A minibinder against an ArsR family transcriptional regulator

The target is an ArsR family transcriptional regulator from Actinomycetes.

Target sequence: MSIPSLDPPAPSALGYCTPLSGEPITAAQAEAVSRMLKALADPVRLRLMSMVLSHEGGEACAMCDLTEGFDLAVSTLSHHLKILHDAGLVDRDKRGVWVYYKARPEAMDALRTLFGSDLSTPPAEAG

Starting binder sequence: STERFEFDFMGEHYEFEVDTPELIAMAEEIQRLLDQGDDSMELLRKMRRFKEAWEARQAEKAAQ

Here is the predicted structure of the unmutated complex.
Amino acid sequence: MSIPSLDPPAPSALGYCTPLSGEPITAAQAEAVSRMLKALADPVRLRLMSMVLSHEGGEACAMCDLTEGFDLAVSTLSHHLKILHDAGLVDRDKRGVWVYYKARPEAMDALRTLFGSDLSTPPAEAG
Amino acid sequence: STERFEFDFMGEHYEFEVDTPELIAMAEEIQRLLDQGDDSMELLRKMRRFKEAWEARQAEKAAQ
Repeated sequence: MSIPSLDPPAPSALGYCTPLSGEPITAAQAEAVSRMLKALADPVRLRLMSMVLSHEGGEACAMCDLTEGFDLAVSTLSHHLKILHDAGLVDRDKRGVWVYYKARPEAMDALRTLFGSDLSTPPAEAG
Repeated sequence: STERFEFDFMGEHYEFEVDTPELIAMAEEIQRLLDQGDDSMELLRKMRRFKEAWEARQAEKAAQ
């Protein structure tokens, strides 16, 4: 199965939102989730994702909210943000003149579902 | 008078109208740093200060 990808697909459109412990995930689901996990497998990108999620409304301005605590070249910061964007973890939104990054709720829900299962919840109850 | 500044930064194009000596000075400093290839977090901090000052000025003008 190969998916031509001219732009990042919505996480739910690829059907990657299933627990690993349920039905075995498909190859397409594994590819979509793997892209997100690869993007998060970096200390700087995890910190950036955390900062975006920590800001009010789950969004941060690249020029003003993402400067604290980093000792990086601006080009390096920009590269990391592009990786998060291309993996489908954040959307890039121009508001008036300024650019903001916002966590994609569908991507966050997919990652929570994949690993955040509540073991006290009966399996497969909803059918 | 009103001056217009344009630059590309972090993959996006920015255009501003600046109409105070302070904003003009800030924009000119940012332009100098960009023209020199400055890539430091200090450049980003200057951008942040400019954004705050520019937004405050627009709000002031809209209230009049």

All structures and binding effects described here are predicted by computation, and none has been measured.

Candidate 1. The binder's second helix takes two swaps, R to Y at position 48 and K to R at position 51. In the starting design, which is the first parent, R48 touches target C64, and K51 lies against target C61, C64 and W98. Here the pair lowers predicted binding. The model cannot place this binder on the target reliably, so there are no contacts to explain the loss.

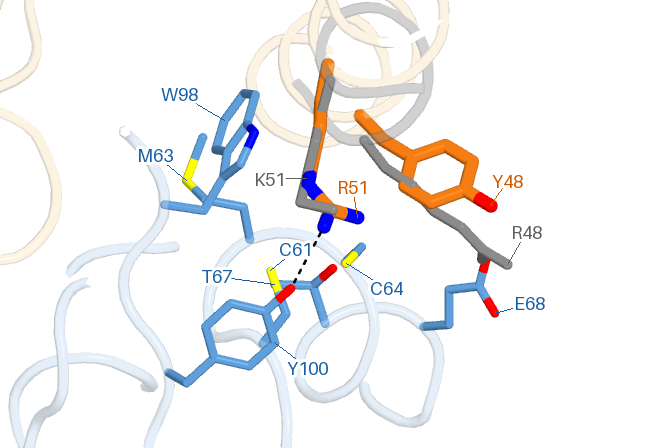
R to Y at position 48 and K to R at position 51, with old side chains gray, new ones orange, and target residues, including C61, C64 and W98, blue. Throughout, dashed lines are the polar contacts of just the one model drawn; a bond that most other predictions lack is treated as absent in the text.

Candidate 2. The swaps are F to M at position 9, in the first strand, with R to L at position 48 and F to M at position 50, in the second helix. F9 rests on target M63 and V74, R48 on target C64, and F50 on target W98. The model suggests that these swaps leave affinity lower than before. No dependable complex emerges, and the loss cannot be assigned to any one swap.

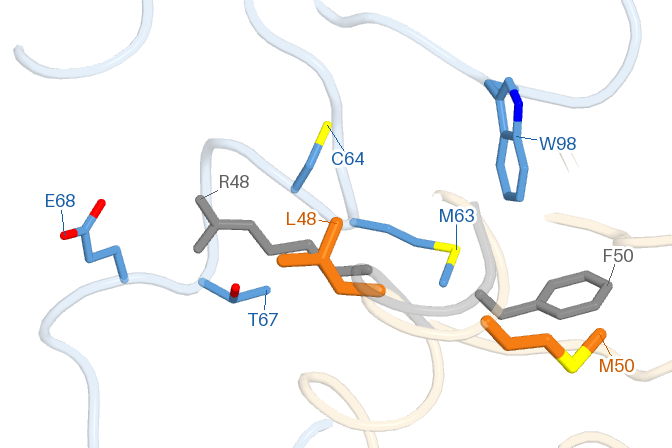
R to L at position 48 and F to M at position 50, near target M63, C64 and W98.

Candidate 3. This candidate combines E to I at position 6, F to I at position 16 and R to K at position 48. E6, in the first strand, has no lasting target contact; F16, in the second, touches target V97 and W98; R48 touches target C64. If these swaps are made, the binder is expected to bind better, and it becomes the parent. I6 stays out of the interface, I16 and K48 keep the old partners, and binder M41 now reaches target L77. A subtle adjustment of fit may be responsible, but no single swap can be credited.

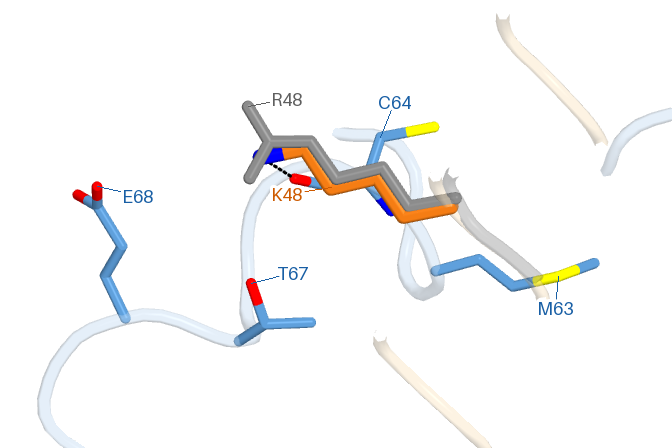
R to K at position 48, near target M63, C64, T67 and E68.

Candidate 4. The second helix takes M to K at position 41 and K to F at position 51. M41 sits among target T67, L72 and L77, while K51 touches target C61, C64 and W98 and hydrogen bonds to Y100. Here the pair greatly raises predicted binding, and both swaps are carried forward. K41 trades its packing for a hydrogen bond to the backbone of target F70, and F51 settles against target M63, V97 and W98. Binder Y14 exchanges several contacts for a hydrogen bond to the target V97 backbone, while binder E52 and E55 engage target W98. An aromatic ring plausibly suits this nonpolar patch better than lysine, though this comparison alone cannot separate the swaps.

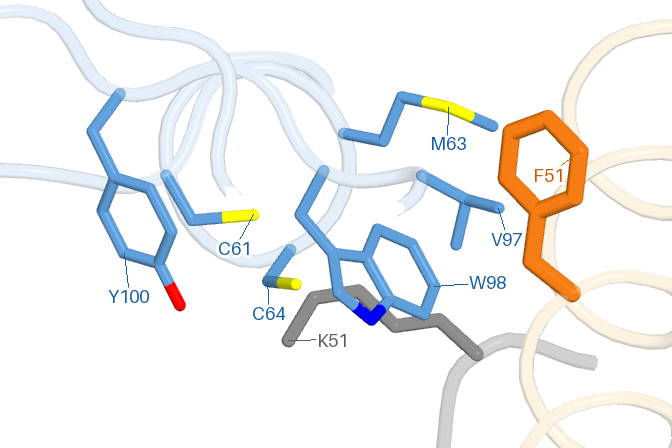
K to F at position 51, among target M63, V97, W98 and Y100.

Candidate 5. The second strand takes E to Q at position 12 and Y to F at position 14. E12 touches target R92, K94 and V99, forming a salt bridge with R92; Y14 touches target K94 and V97 and hydrogen bonds to the V97 backbone. The model suggests that the pair leaves affinity lower than the parent's. Q12 retains only target V99, and F14 keeps its packing without the hydrogen bond. Removing the charge, the hydroxyl or both probably accounts for the loss, although binder K48 also loses a salt bridge to target E68.

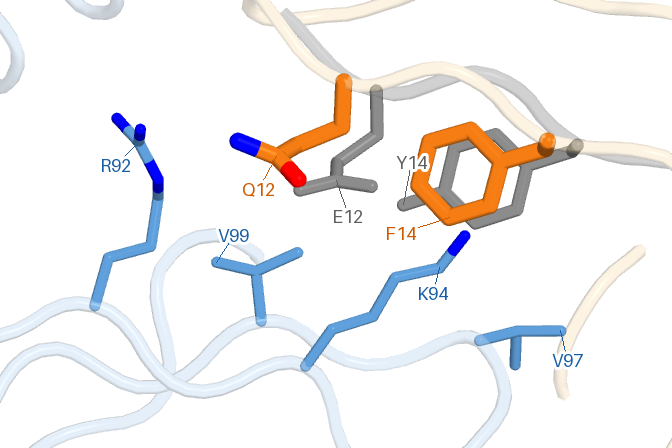
E to Q at position 12 and Y to F at position 14, beside target R92, K94, V97 and V99.

Candidate 6. The sole swap is F to L at position 51, where the ring meets target M63, V97 and W98. With this swap, the binder is predicted to bind about equally well, so the parent stays. L51 reaches the same partners, which suggests that the site needs hydrophobic bulk more than aromaticity.

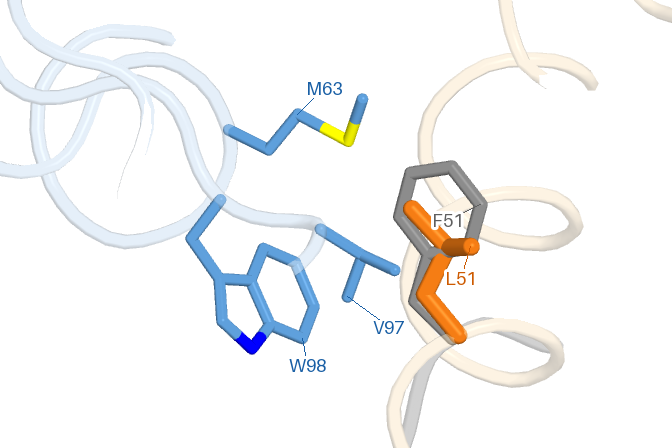
F to L at position 51, against target M63, V97 and W98.

Candidate 7. Y to E at position 14 replaces the side chain that lies along target K94 and V97 and bonds to the V97 backbone. Here the swap lowers computed binding. E14 forms a salt bridge with target K94 and still touches V97, but the hydrogen bond disappears, and binder M47 leaves target M63. An exposed ion pair, competing with water, apparently cannot replace what tyrosine supplies.

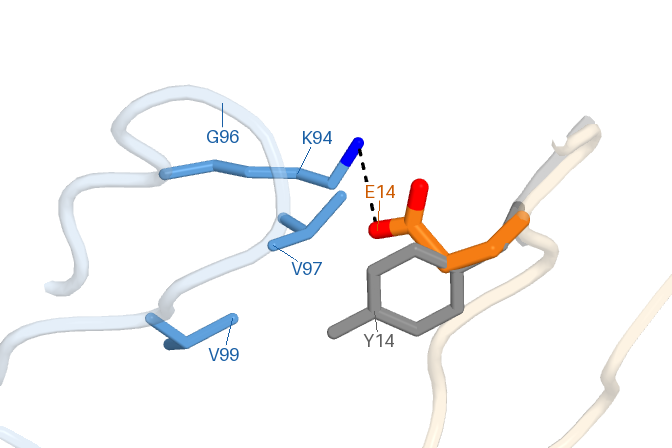
Y to E at position 14, near target K94, V97 and V99.

Candidate 8. K to M at position 41 restores the starting residue in place of a lysine that hydrogen bonds to the target F70 backbone. The model suggests that this leaves affinity higher than before, and the candidate becomes the parent. M41 nestles against target L72 and L77, where burying a nonpolar chain is probably worth more than the hydrogen bond. The design now differs from candidate 3 only at position 51, which identifies F51 as the source of the predicted gain in candidate 4.

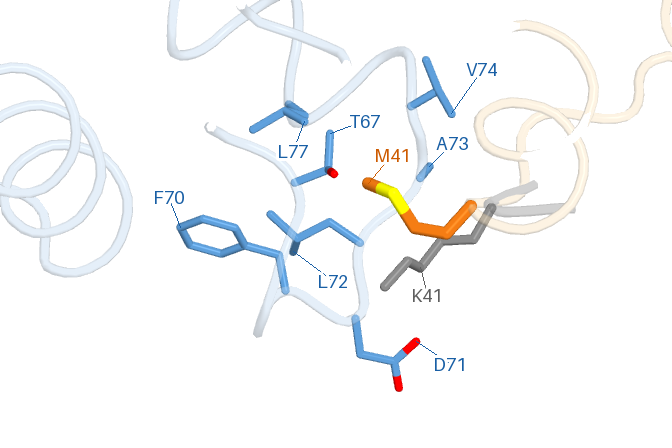
K to M at position 41, near target F70, L72 and L77.

Candidate 9. The second helix takes R to K at position 49 and W to Y at position 54. R49 has no persistent partner, and W54 leans on target V97. If both swaps are made, the binder is expected to bind about as well, and the parent is retained. K49 remains unengaged and Y54 still meets target V97, so a smaller ring seems sufficient.

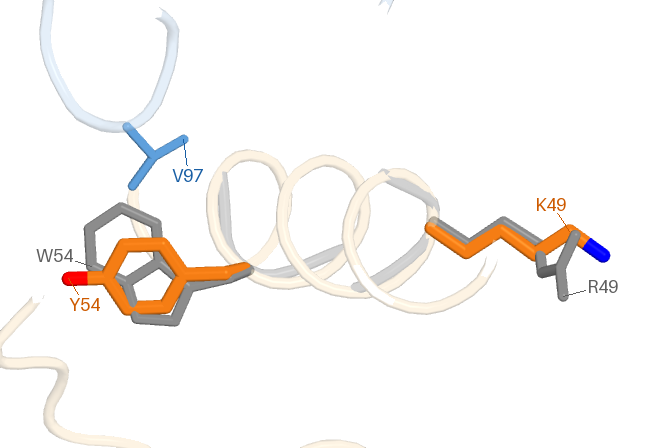
R to K at position 49 and W to Y at position 54, with target V97.

Candidate 10. The swaps are D to M at position 39, in the loop before the second helix, and M to L at position 41. D39 touches target A73 and S75 and hydrogen bonds to the V74 and S75 backbones and the S75 side chain; M41 contacts target L72 and L77. Here the pair sharply lowers predicted binding. M39 touches target S75 but retains only the main-chain hydrogen bond to V74, while L41 merely grazes target T67 and F70. Both may contribute: methionine cannot reproduce the carboxylate's bonds, and leucine has less reach than methionine.

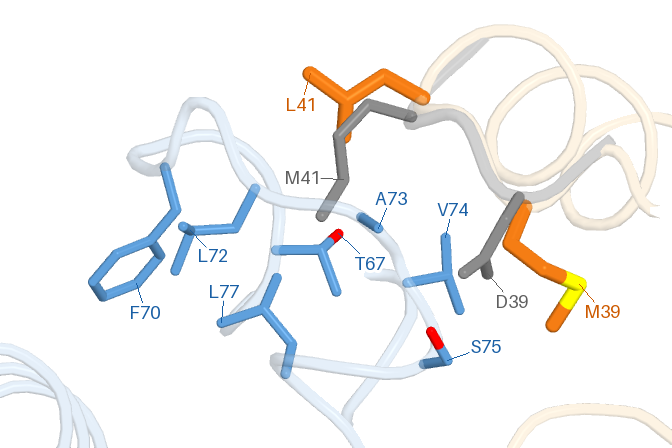
D to M at position 39 and M to L at position 41, near target L72, V74, S75 and L77.

Candidate 11. E to Q at position 55 neutralizes a second-helix residue that touches target V97 and W98 and hydrogen bonds to the latter. The model suggests that affinity stays about where it was, and the parent stands. Q55 loses the packing but keeps the hydrogen bond, so the negative charge appears dispensable.

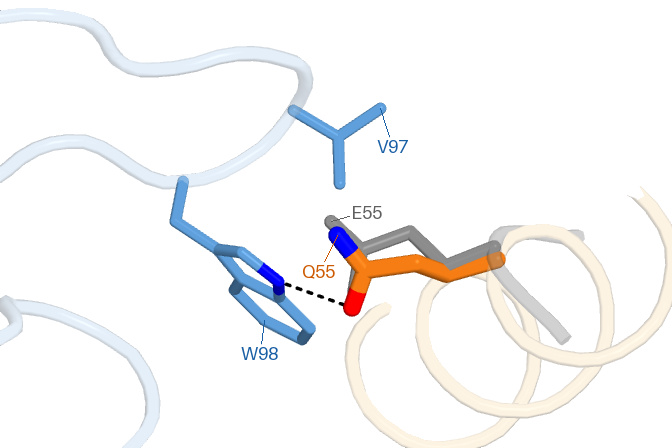
E to Q at position 55, beside target V97 and W98.

Candidate 12. The swaps are E to M at position 52 and E to L at position 55. Both glutamates touch target W98; E55 also hydrogen bonds to it and contacts target V97. With both swaps made, the binder is predicted to bind about equally well, and neither is kept. M52 and L55 meet the same partners without the hydrogen bond. That bond may be worth little, or nonpolar contact may make up for it.

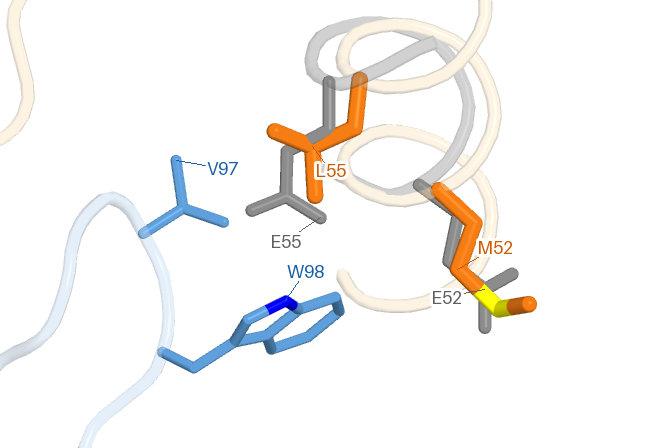
E to M at position 52 and E to L at position 55, beside target V97 and W98.

Candidate 13. This candidate combines M to I at position 10, E to P at position 12 and D to N at position 39. M10, in the loop between the strands, touches target V74 and S78 and makes a backbone hydrogen bond to R92. E12 pairs with target R92 and K94, and D39 bonds to target V74 and S75. Here the swaps lower modelled binding by a wide margin. I10 still touches target V74, but its backbone bond moves to S78; P12 loses the salt bridges; N39 preserves the hydrogen bonds. Lost charge pairing and a strand distorted by proline are plausible causes, though none of the swaps is tested alone.

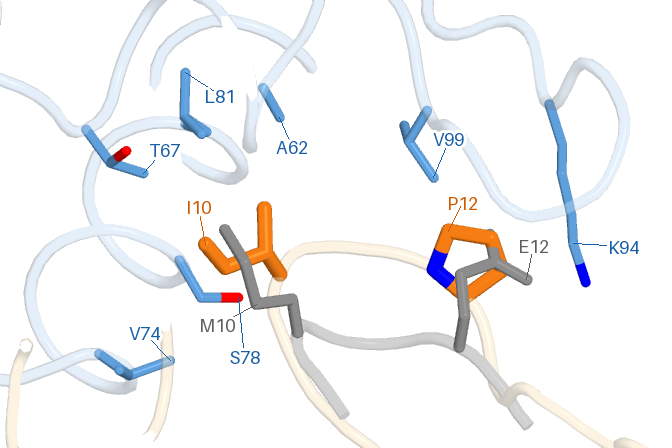
M to I at position 10 and E to P at position 12, near target V74, S78, K94 and V99.

Candidate 14. K to M at position 48 alters a side chain that lies across target M63, C64 and W98. The model suggests that affinity remains roughly where it was, so the parent keeps lysine. M48 still contacts target M63 and W98, implying that lysine may serve here mostly through its flexible hydrocarbon stem.

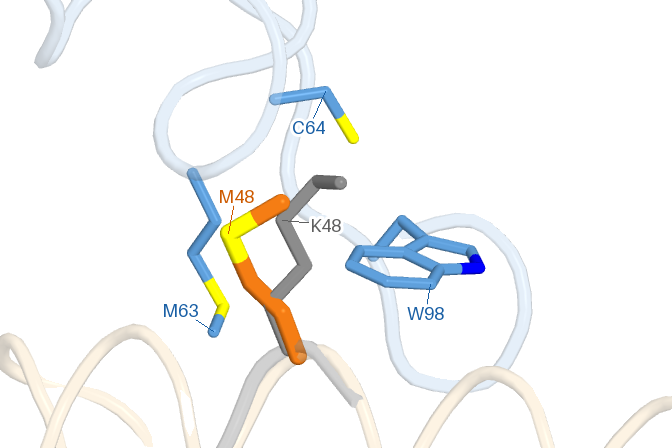
K to M at position 48, with target M63, C64 and W98.

Candidate 15. The swaps are W to L at position 54 and E to V at position 55. W54 touches target V97, and E55 touches target V97 and W98, hydrogen bonding to W98. If both are made, the binder is expected to bind about equally well, and the parent is unchanged. L54 and V55 only brush those partners, so this end of the helix probably contributes little.

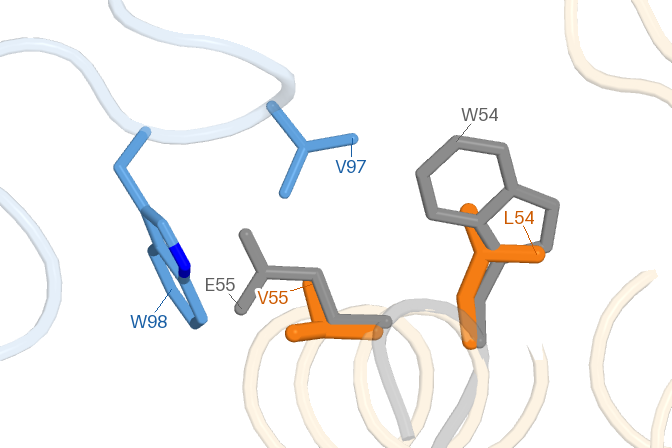
W to L at position 54 and E to V at position 55, near target V97 and W98.

Candidate 16. Two methionines turn polar, M to Q at position 10 and M to E at position 41. M10 rests against target V74 and S78, and M41 against target L72 and L77. Here the pair greatly lowers predicted binding. Q10 keeps the backbone bond to target R92 but shifts toward M63, and E41 loses the leucine contacts and lies near target D71. Lost hydrophobic burial and repulsion between the acids are likely causes, in unknown proportion.

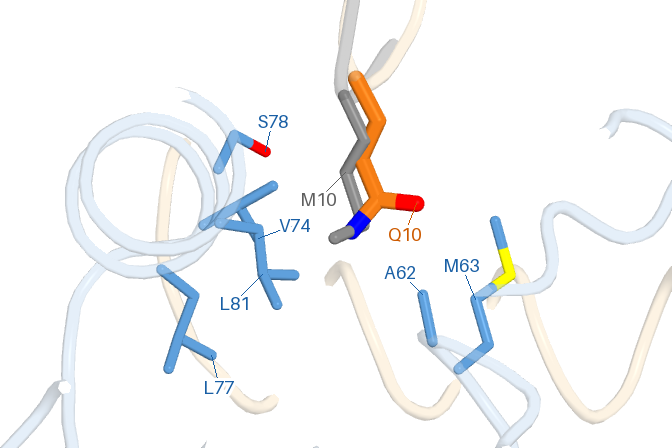
M to Q at position 10, among target M63, V74, L77 and S78.

Candidate 17. The swaps are M to L at position 41, K to W at position 48 and W to Y at position 54. M41 touches target L72 and L77; K48, target M63, C64 and W98; W54, target V97. The model suggests that the combination leaves affinity lower than before. L41 makes only glancing contacts, W48 loses target M63, and Y54 keeps target V97. Since Y54 is tolerated in candidate 9, the loose fit at 41 or the bulk at 48 is the likelier cause.

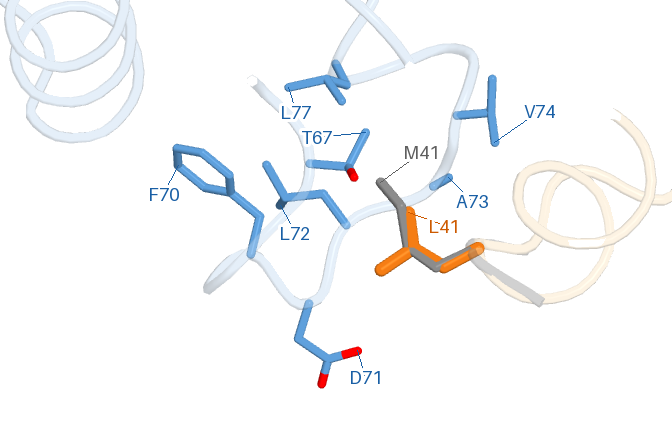
M to L at position 41, near target T67, F70, L72, V74 and L77.

Candidate 18. S to D at position 40 changes a loop residue that only skims target V74. With this swap, the binder is predicted to bind far worse. D40 touches target V74 and hydrogen bonds to its backbone, but binder D39 loses target A73, binder M41 loses target L77, and binder E12 loses its salt bridge to target K94. The new acid may compete with neighboring D39 for the same backbone and unsettle the surrounding fit.

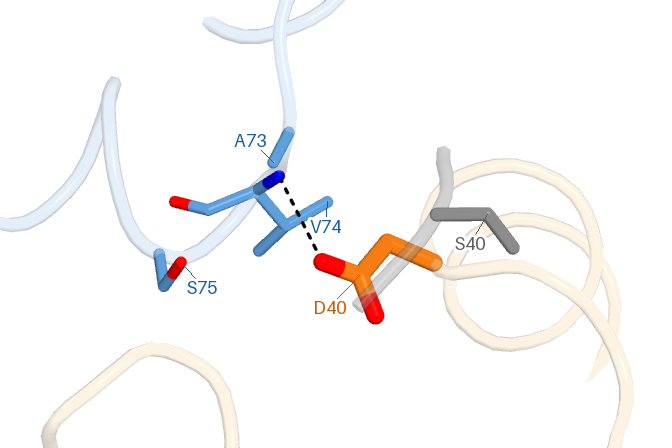
S to D at position 40, beside target A73, V74 and S75.

Candidate 19. L to R at position 44 replaces a second-helix residue lodged among target M63, T67 and V74. Here the swap lowers computed binding. R44 hydrogen bonds to the side chain and backbone of target T67 and still touches V74, but gives up M63, while binder M41 slips from target L77. The new bonds probably fail to repay the cost of putting a long, charged group in a largely nonpolar site.

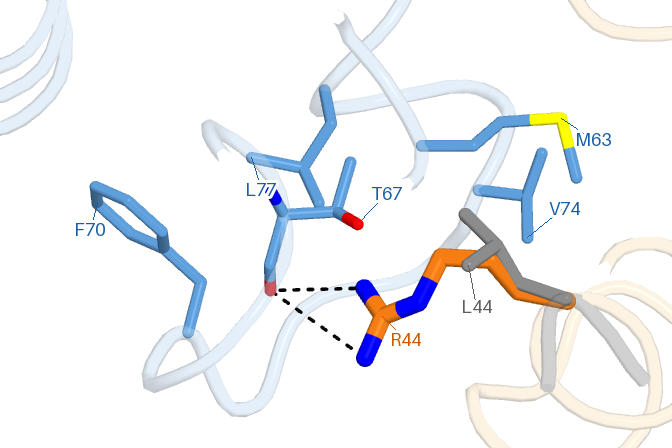
L to R at position 44, among target M63, T67, V74 and L77.

The best design overall is candidate 8, predicted to bind far better than the start. It carries E to I at position 6, F to I at position 16, R to K at position 48 and K to F at position 51.

Final binder sequence: STERFIFDFMGEHYEIEVDTPELIAMAEEIQRLLDQGDDSMELLRKMKRFFEAWEARQAEKAAQ

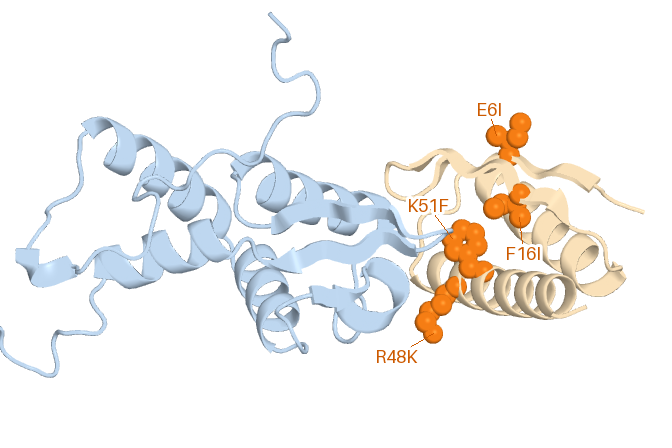
The whole final complex, with the target pale blue, the binder pale orange, and side chains that differ from the start as orange spheres.

The predictions favor a binder whose second helix presents a hydrophobic face. Position 51 gives the clearest gain, with F or L against target M63, V97 and W98. Methionine is preferred at 41, reaching target L72 and L77, and leucine at 44, while 48 accepts a flexible K or M. Binder F9 and M10 extend the nonpolar surface over target V74, although neither is tested alone.

Around this face, the predictions favor specific polar groups: E12 paired with target R92 and K94, Y14 bonded to the target V97 backbone, and D39 bonded to target V74 and S75, with a small serine beside it at 40. Binder positions 49, 52, 54 and 55 tolerate the swaps tried. The changes to avoid are charge at 41 or 44, lysine at 51, an acid at 14 or 40, and probably loss of the acids at 12 and 39. An added hydrogen bond or salt bridge tends not to help predicted binding when it displaces well-fitted nonpolar contact.